Target, a co-chaperone DjlA N-terminal domain-containing protein from Chitinophagaceae (possibly a single domain of it): MMYNTYIDTADKAVCHLFLHCCFRDGNFSEAEIDSVSAKFVTLGLQKDLNFKDELVHYRSYKDTIADERQYIQDLISQINPTSELAVYSYCLELGLSDEALEFGEEELLKTIGTVLKIDATEQEIARKIFLQRQLVAANKFF

Starting design, a 72-residue minibinder: MSVKEKFKELGLSEEDAAYLSEIILAYQRARREGEMPPPYPLTEEELAVYIKFEAAKRGLDIEKETILKIIQ

Modelled complex:
């Protein structure tokens, strides 16, 4: 199935970008599902979308994504964000974990930041701080 | 004048000003008490970048330099 045909609104594109940040490696933990679901509600996406339906649709095509850079470009084009920083910041929160040292996750976040045209130096700073905040939150530092 | 009051003078709501100021104050407290785990210590400019990104999530477009003045 072509994701292009299904993802035809900005809200769907945002939702699927977030799902990809969390779940592209194939594992769907309850904690990660709860985290994405909470952000889905915070952003008001539940007004037009059903999170469970979007998750099923993402799972149906995720293994057929041949060119991840092109996929990210297509999603961001559909989103057409008014704030690229906002989109990137949410992707950071969703994509970073204690295992964020994995090159795959860092490469995905770099691709997203590049497509969003965010300054590379600011991206690097943001990634380090968001990771540090996650580590501190586990110890209740922030 | 408190960090929160400085944000409010920029026109931020009470809620947004409280959110951003609490992040700054928590960082400053952790730095004073030596509780923040590296990978590296943050400069005030780096903290300002982080606050800029957090503000963007709430629909606020605040320049790094403006935030830097509030922190200092």
């Amino acid at each position: 199935m072509m994701y292009n045909t299904y993802i035809d609104t900005a809200d769907k594109a945002v939702c699927h970008l977030f799902l990809h940040c969390c779940f592209r490696d194939g594992n769907f933990s309850e904690a990660e599902i709860d985290s994405v679901s909470a952000k889905f509600v915070t952003l008001g996406l539940q007004k037009d979308l059903n999170f469970k339906d979007e998750l099923v649709h993402y799972r149906s095509y995720k293994d057929t994504i041949a060119d991840e850079r092109q996929y990210i470009q297509d999603l961001i084009s559909q989103i057409n964000p008014t704030s690229e920083l906002a989109v990137y910041s949410y992707c950071l929160e969703l994509g970073l974990s204690d295992e964020a040292l994995e090159f795959g996750e860092e490469e995905l976040l770099k691709t997203i930041g590049t497509v969003l045209k965010i300054d590379a130096t600011e991206q690097e700073i943001a990634r380090k701080i968001f990771l540090q905040r996650q580590l501190v939150a586990a110890n209740k530092f922030f | 004048m408190s960090v929160k009051e400085k944000f409010k003078e920029l026109g931020l709501s009470e809620e947004d000003a409280a959110y951003l100021s609490e992040i700054i104050l928590a960082y400053q407290r952790a730095r004073r008490e030596g509780e923040m785990p590296p990978p590296y210590p943050l400069t005030e400019e780096e903290l300002a970048v982080y606050i800029k990104f957090e503000a963007a999530k709430r629909g606020l477009d605040i320049e790094k330099e403006t935030i830097l003045k509030i922190i200092q």

The site is mostly helical, mixing hydrophobic target residues such as L85, Y88, I125, A126 and I129 with charged E93, E122, K128 and R133. The binder's third helix lies across it, while its second helix and the connecting loop reach target F141 and F142. Below, residues numbered above 72 always belong to the target, and the rest to the binder.

All structures and binding effects here are computed, not measured. Each variant is built on and compared with the incumbent, the best design so far.

## Variant 1

What follows from E to I at position 35, M to V at 36, L to I at 42 and K to E at 52?

Prediction: The variant ranks far lower, and the starting design stays. No reliable bound structure emerges. Binder K52 normally forms a salt bridge with target E122, so a glutamate there may be repelled, although the other substitutions could share the blame.

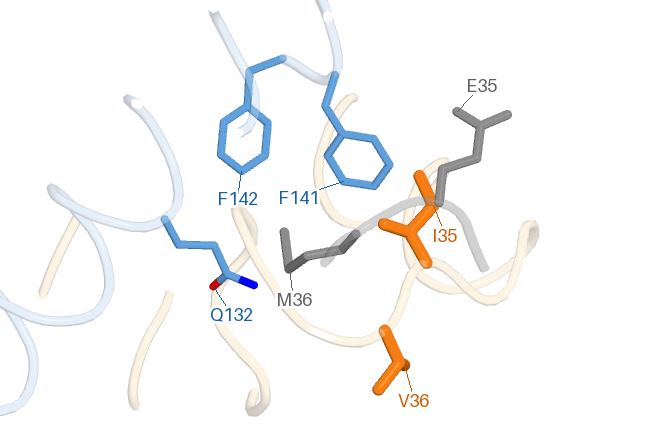
E to I at position 35 and M to V at 36, overlaid on the earlier pose, with old side chains gray, new ones orange and target Q132, F141 and F142 blue. Throughout, dashed lines are the polar contacts of just the one model drawn; the text counts only contacts that most of the models share.

## Variant 2

How does E to F at position 46, in the third helix, fare?

Prediction: Predicted binding is essentially unchanged, and the substitution is dropped. The ring keeps glutamate's contact with target I125 and adds K128 and I129. Losses elsewhere, including the salt bridge from binder E54 to target R133, may offset that packing.

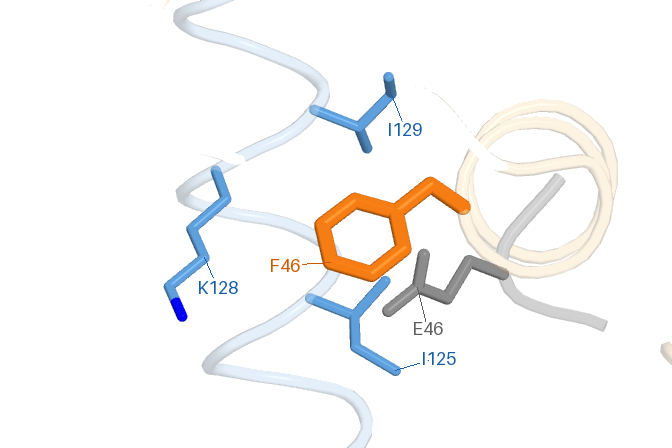
E to F at position 46, beside target I125, K128 and I129.

## Variant 3

What does P to A at position 39, in the loop, do?

Prediction: It is expected to help, and this variant becomes the incumbent. Proline rests against target Q132, whereas alanine only grazes it. Meanwhile, binder F53 gains target F130 and E54 loses its salt bridge to R133. A less rigid loop may let the helix settle differently.

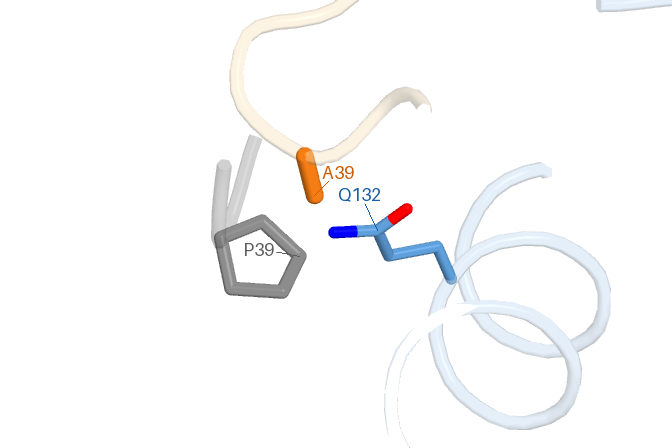
P to A at position 39, beside target Q132.

## Variant 4

What happens with V to M at position 49, in the third helix?

Prediction: Predicted binding is sharply reduced, so valine stays. Valine sits against target E122 and I125, but with methionine the binder cannot be placed with confidence. The longer side chain probably overfills a tight space.

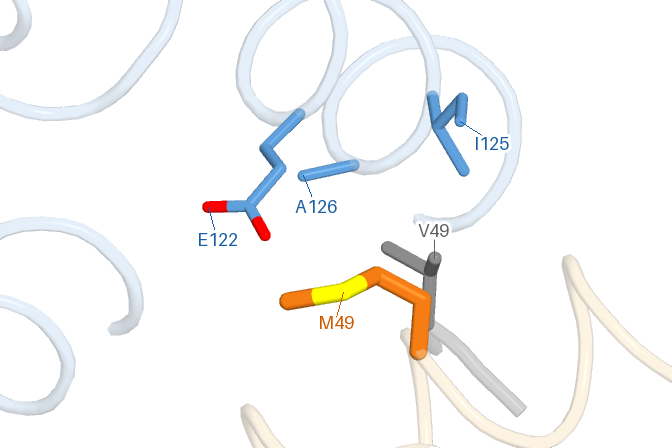
V to M at position 49, with target E122, I125 and A126.

## Variant 5

How does the loop take P to A at position 37, A to G at 39, P to I at 41 and L to F at 42?

Prediction: The combination ranks lower and is set aside. Binder F42 gains packing against target I129, while the other positions make marginal contact at most, before or after. Removing two prolines and adding a glycine may leave the loop too flexible.

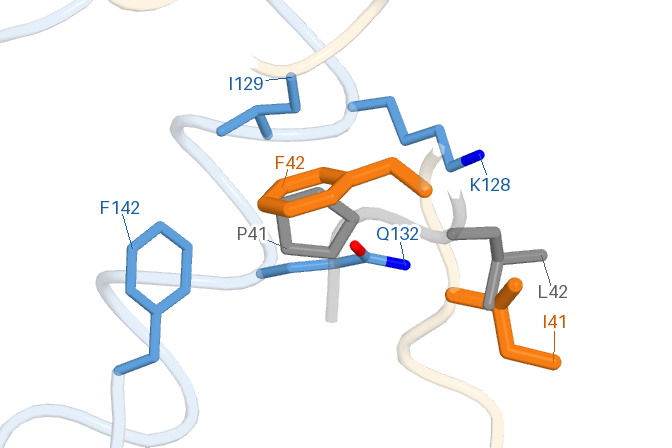
L to F at position 42 and P to I at 41, with target K128, I129, Q132 and F142.

## Variant 6

What comes of E to I at position 35, L to A at 42, E to Y at 45 and K to R at 52?

Prediction: Together they are predicted to boost binding, and all four carry forward. In the third helix, Y45 lies against target I125, where glutamate makes no lasting contact. R52 preserves lysine's packing with L85 and salt bridge to E122, and binder K64 now pairs with E122 too. Loop positions 35 and 42 remain unengaged. Covering hydrophobic I125 is a plausible benefit, but no substitution is isolated.

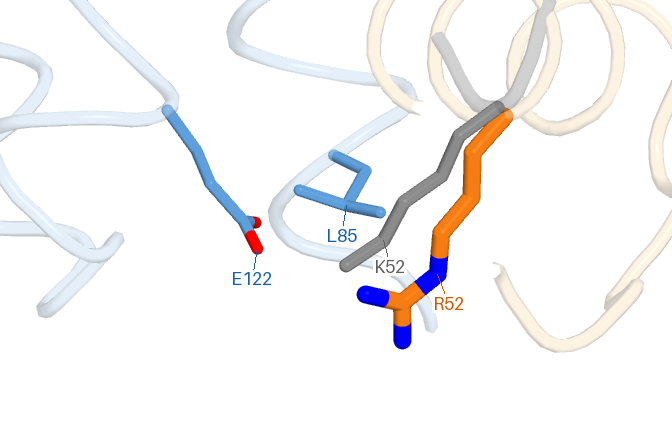
K to R at position 52, with target L85 and E122.

## Variant 7

What is the effect of E to D at position 15, in the second helix?

Prediction: The variant ranks about level, and the incumbent stays. Neither side chain holds a contact with the target, so shortening it while keeping the charge presumably matters little.

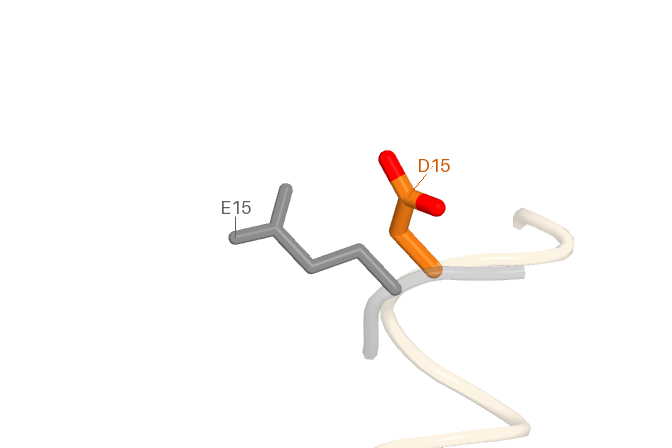
E to D at position 15, with no target residue near enough to show.

## Variant 8

How do P to D at position 41 and L to I at 47 fare together?

Prediction: Predicted binding is improved, and both are kept. The binder shifts on the target, and loop position 41 trades packing against I129 for backbone hydrogen bonds with K128 and Q132. Binder Y27 also gains a hydrogen bond to Q132, while I47, in the third helix, just brushes I129. Replacing proline frees the backbone, which may suit this polar edge of the site.

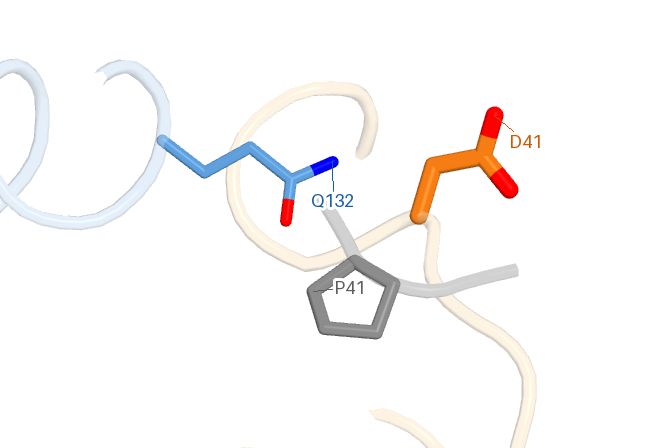
P to D at position 41, near target Q132, with the old binder overlaid on the new pose.

## Variant 9

What about F to L at position 53 with E to Q at 54, both in the third helix?

Prediction: The pair is expected to hurt badly and is discarded. Leucine retains target L85, Y88 and A126 but loses the ring's reach to I118 and E122. Neutral glutamine gives up the salt bridge that E54 makes with target R133 in this incumbent. Either loss could matter.

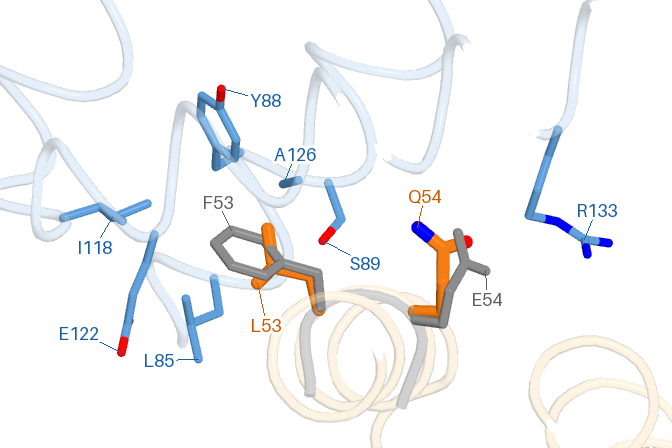
F to L at position 53 and E to Q at 54, with target residues including Y88, I118, E122 and R133.

## Variant 10

Where does E to M at position 46 leave the design?

Prediction: It ranks far lower, with no dependable bound arrangement, so glutamate stays. In the incumbent, E46 touches target I125 and forms a salt bridge with K128, which methionine cannot do. Phenylalanine is tolerated in variant 2, but its parent lacks that bridge, so the charge may matter only in the newer setting.

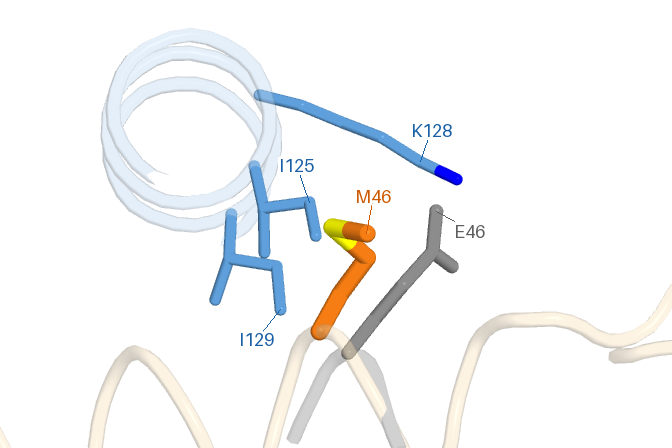
E to M at position 46, overlaid on the earlier pose, with target I125, K128 and I129.

## Variant 11

What results from Y to N at position 19 and F to W at 53?

Prediction: They are predicted to diminish binding greatly, and neither is kept. In the second helix, position 19 loses a faint contact with target R133. Tryptophan keeps phenylalanine's packing partners and reaches Q123, but the backbone hydrogen bond with S89 disappears, and binder Y50 and A56 lose A126 and L85 respectively. The larger ring may wedge the helix away.

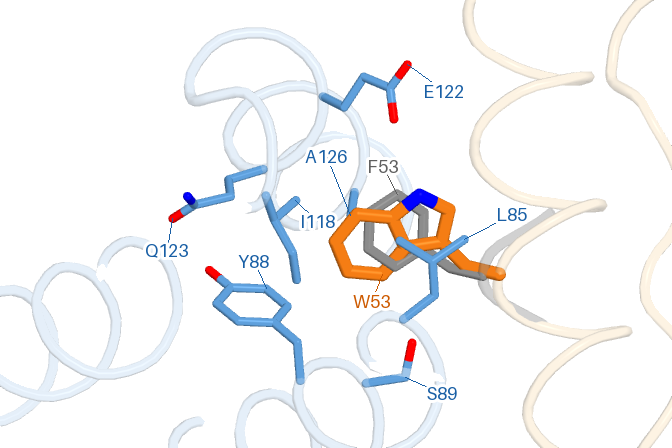
F to W at position 53, with target residues including L85, Y88, I118, Q123 and A126.

## Variant 12

How does the design respond to P to E at position 37, in the loop?

Prediction: It ranks higher and becomes the incumbent. Neither residue steadily touches the target here, so the effect appears indirect. Target R133 gains a hydrogen bond and packing with binder Y27 and a backbone hydrogen bond with A39, while losing I23 and its hydrogen bond to Y50. Removing the proline may permit this rearrangement.

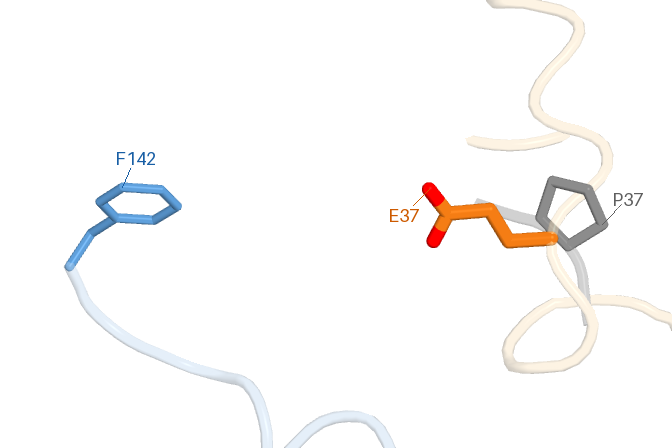
P to E at position 37, with target F142.

## Variant 13

What does Y to R at position 40, also in the loop, bring?

Prediction: Predicted binding is much reduced, and tyrosine stays. Its ring rests on target V136, whereas arginine finds no stable partner. Hydrogen bonds from Y27 and A39 to target R133 and from D41 to K128 also vanish, despite gains elsewhere. The ring may anchor the loop.

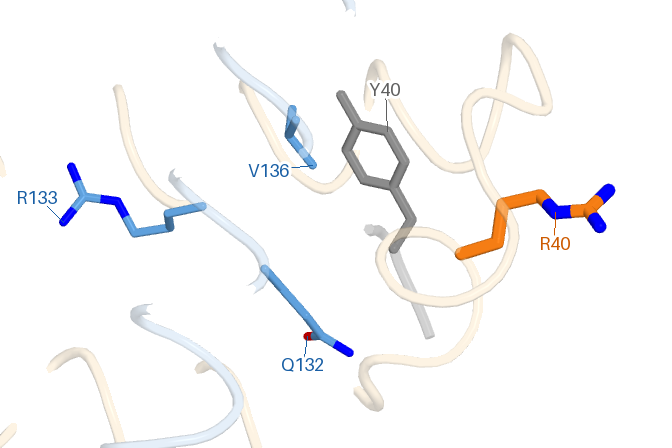
Y to R at position 40, with target Q132, R133 and V136.

## Variant 14

What if D to P at position 41 restores the starting residue?

Prediction: The reversal ranks far lower, so aspartate remains. Proline keeps the backbone hydrogen bond with target K128 but loses the one with Q132, and binder Y27 and A39 lose their hydrogen bonds to R133. This lone substitution shows that position 41 matters, probably through the shape of the loop.

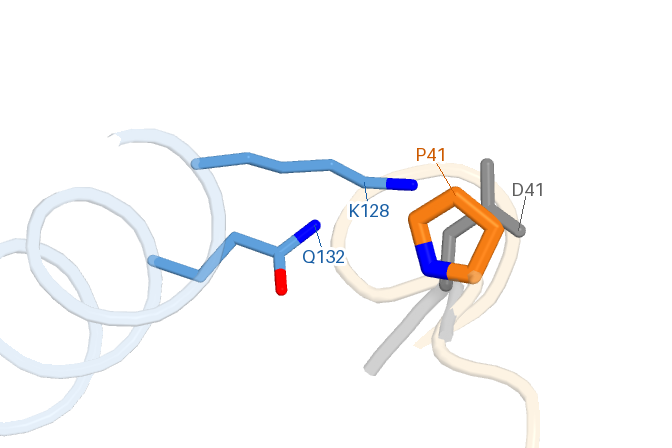
D to P at position 41, with target K128 and Q132.

## Variant 15

How do A to E at position 26, A to P at 39, A to I at 42 and F to M at 53 combine?

Prediction: The set is expected to hurt severely and is dropped. Binder E26 gains a salt bridge to target R133, and I42 packs against I129 and Q132. However, P39 loses the backbone bond with R133, Y27 releases Q132 and R133, and M53 misses I118 and E122. The new contacts apparently cannot make up for these losses.

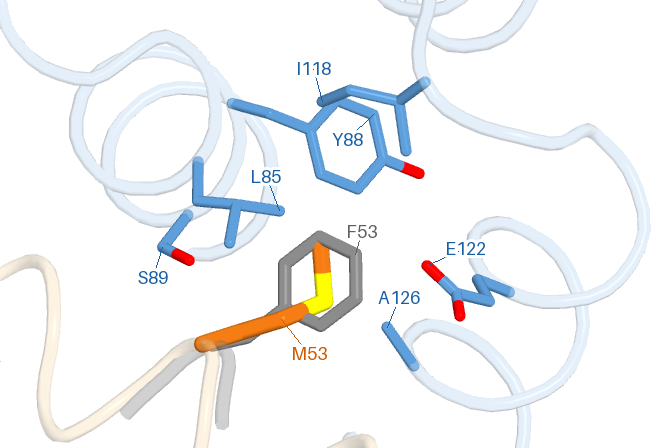
F to M at position 53, with target L85, Y88, S89, I118, E122 and A126.

## Variant 16

How does V to I at position 49 compare?

Prediction: Predicted binding is about the same, and valine is retained. Both residues contact target E122 and I125. Unlike methionine, isoleucine shares valine's branching close to the backbone, which may explain why it fits.

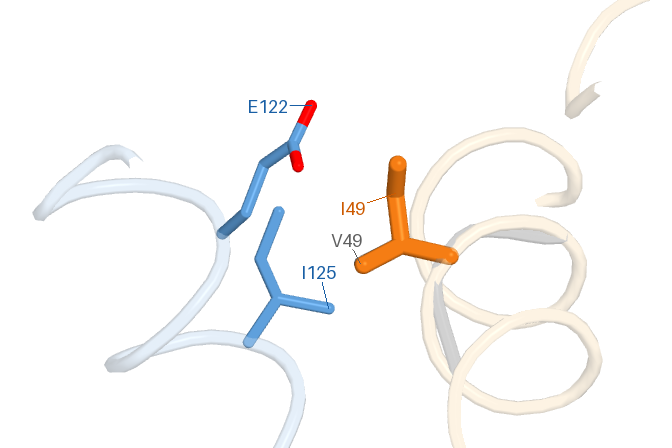
V to I at position 49, with target E122 and I125.

## Variant 17

What difference does Y to F at position 40 make?

Prediction: The ranking hardly moves, and the incumbent stays. Phenylalanine still rests on target V136, although binder A39 loses its backbone bond with R133. Taken with the arginine result, this suggests that the ring matters more than its hydroxyl.

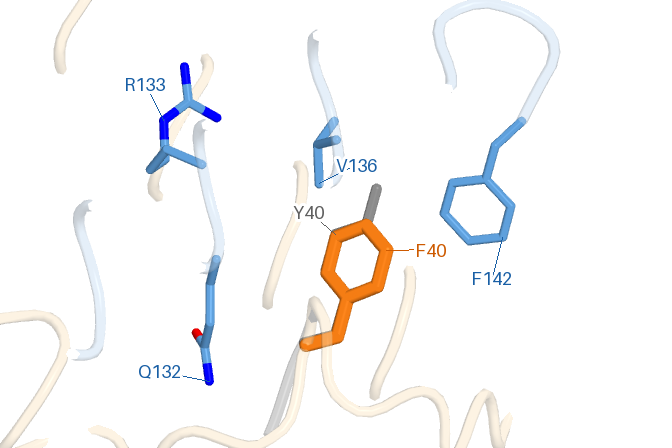
Y to F at position 40, with target Q132, R133, V136 and F142.

## Variant 18

What follows from Y to M at position 27, A to E at 39, V to Y at 49 and R to I at 52?

Prediction: The variant ranks far lower and is rejected. Without a trustworthy model of the complex, only the old contacts offer clues. Methionine cannot reproduce Y27's hydrogen bonds to target Q132 and R133, isoleucine cannot form R52's salt bridge with E122, and tyrosine may crowd position 49.

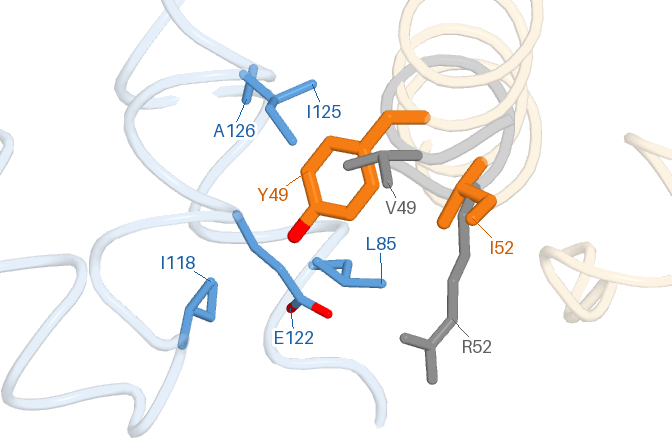
V to Y at position 49 and R to I at 52, with target L85, I118, E122, I125 and A126.

## What the predictions favor

The best design is variant 12: MSVKEKFKELGLSEEDAAYLSEIILAYQRARREGIMEPAYDATEYEIAVYIRFEAAKRGLDIEKETILKIIQ

It ranks far higher than the start and has a confidently predicted interface. It carries E to I at position 35, P to E at 37, P to A at 39, P to D at 41, L to A at 42, E to Y at 45, L to I at 47 and K to R at 52.

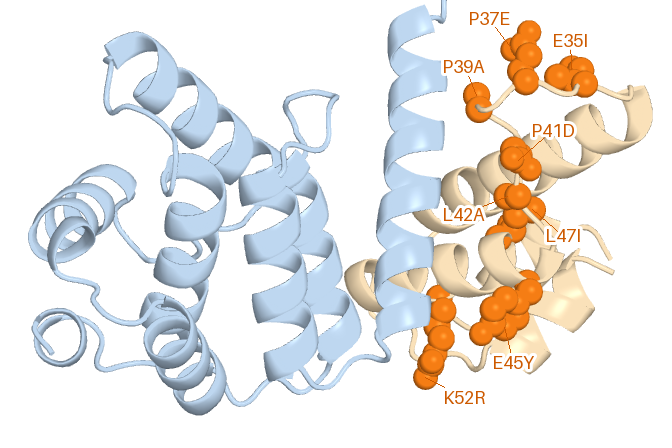
The final complex, with the target pale blue, the binder pale orange and side chains that differ from the start as orange spheres.

The predictions favor a closely fitted hydrophobic face on the binder's third helix. Phenylalanine at 53 sits among target L85, Y88, I118 and A126, and valine or isoleucine at 49 meets E122 and I125. Y45 covers I125, Y50 meets I129 and F130, and small A56 lies against L85 and A86. Complementary charges border this face, pairing binder E46 with K128, R52 and K64 with E122, and K57 with E93.

In the loop, they favor an aromatic ring at 40 against target V136, and glutamate, alanine and aspartate over proline at 37, 39 and 41. Backbone hydrogen bonds there, together with binder Y27, engage target K128, Q132 and R133.

They argue against methionine at 46 or 49, arginine at 40 and proline at 41. Replacing F53 or removing the positive charge at 52 also looks risky, though that evidence comes only from combined substitutions. Added contacts alone do not ensure better predicted binding, especially when they displace existing ones.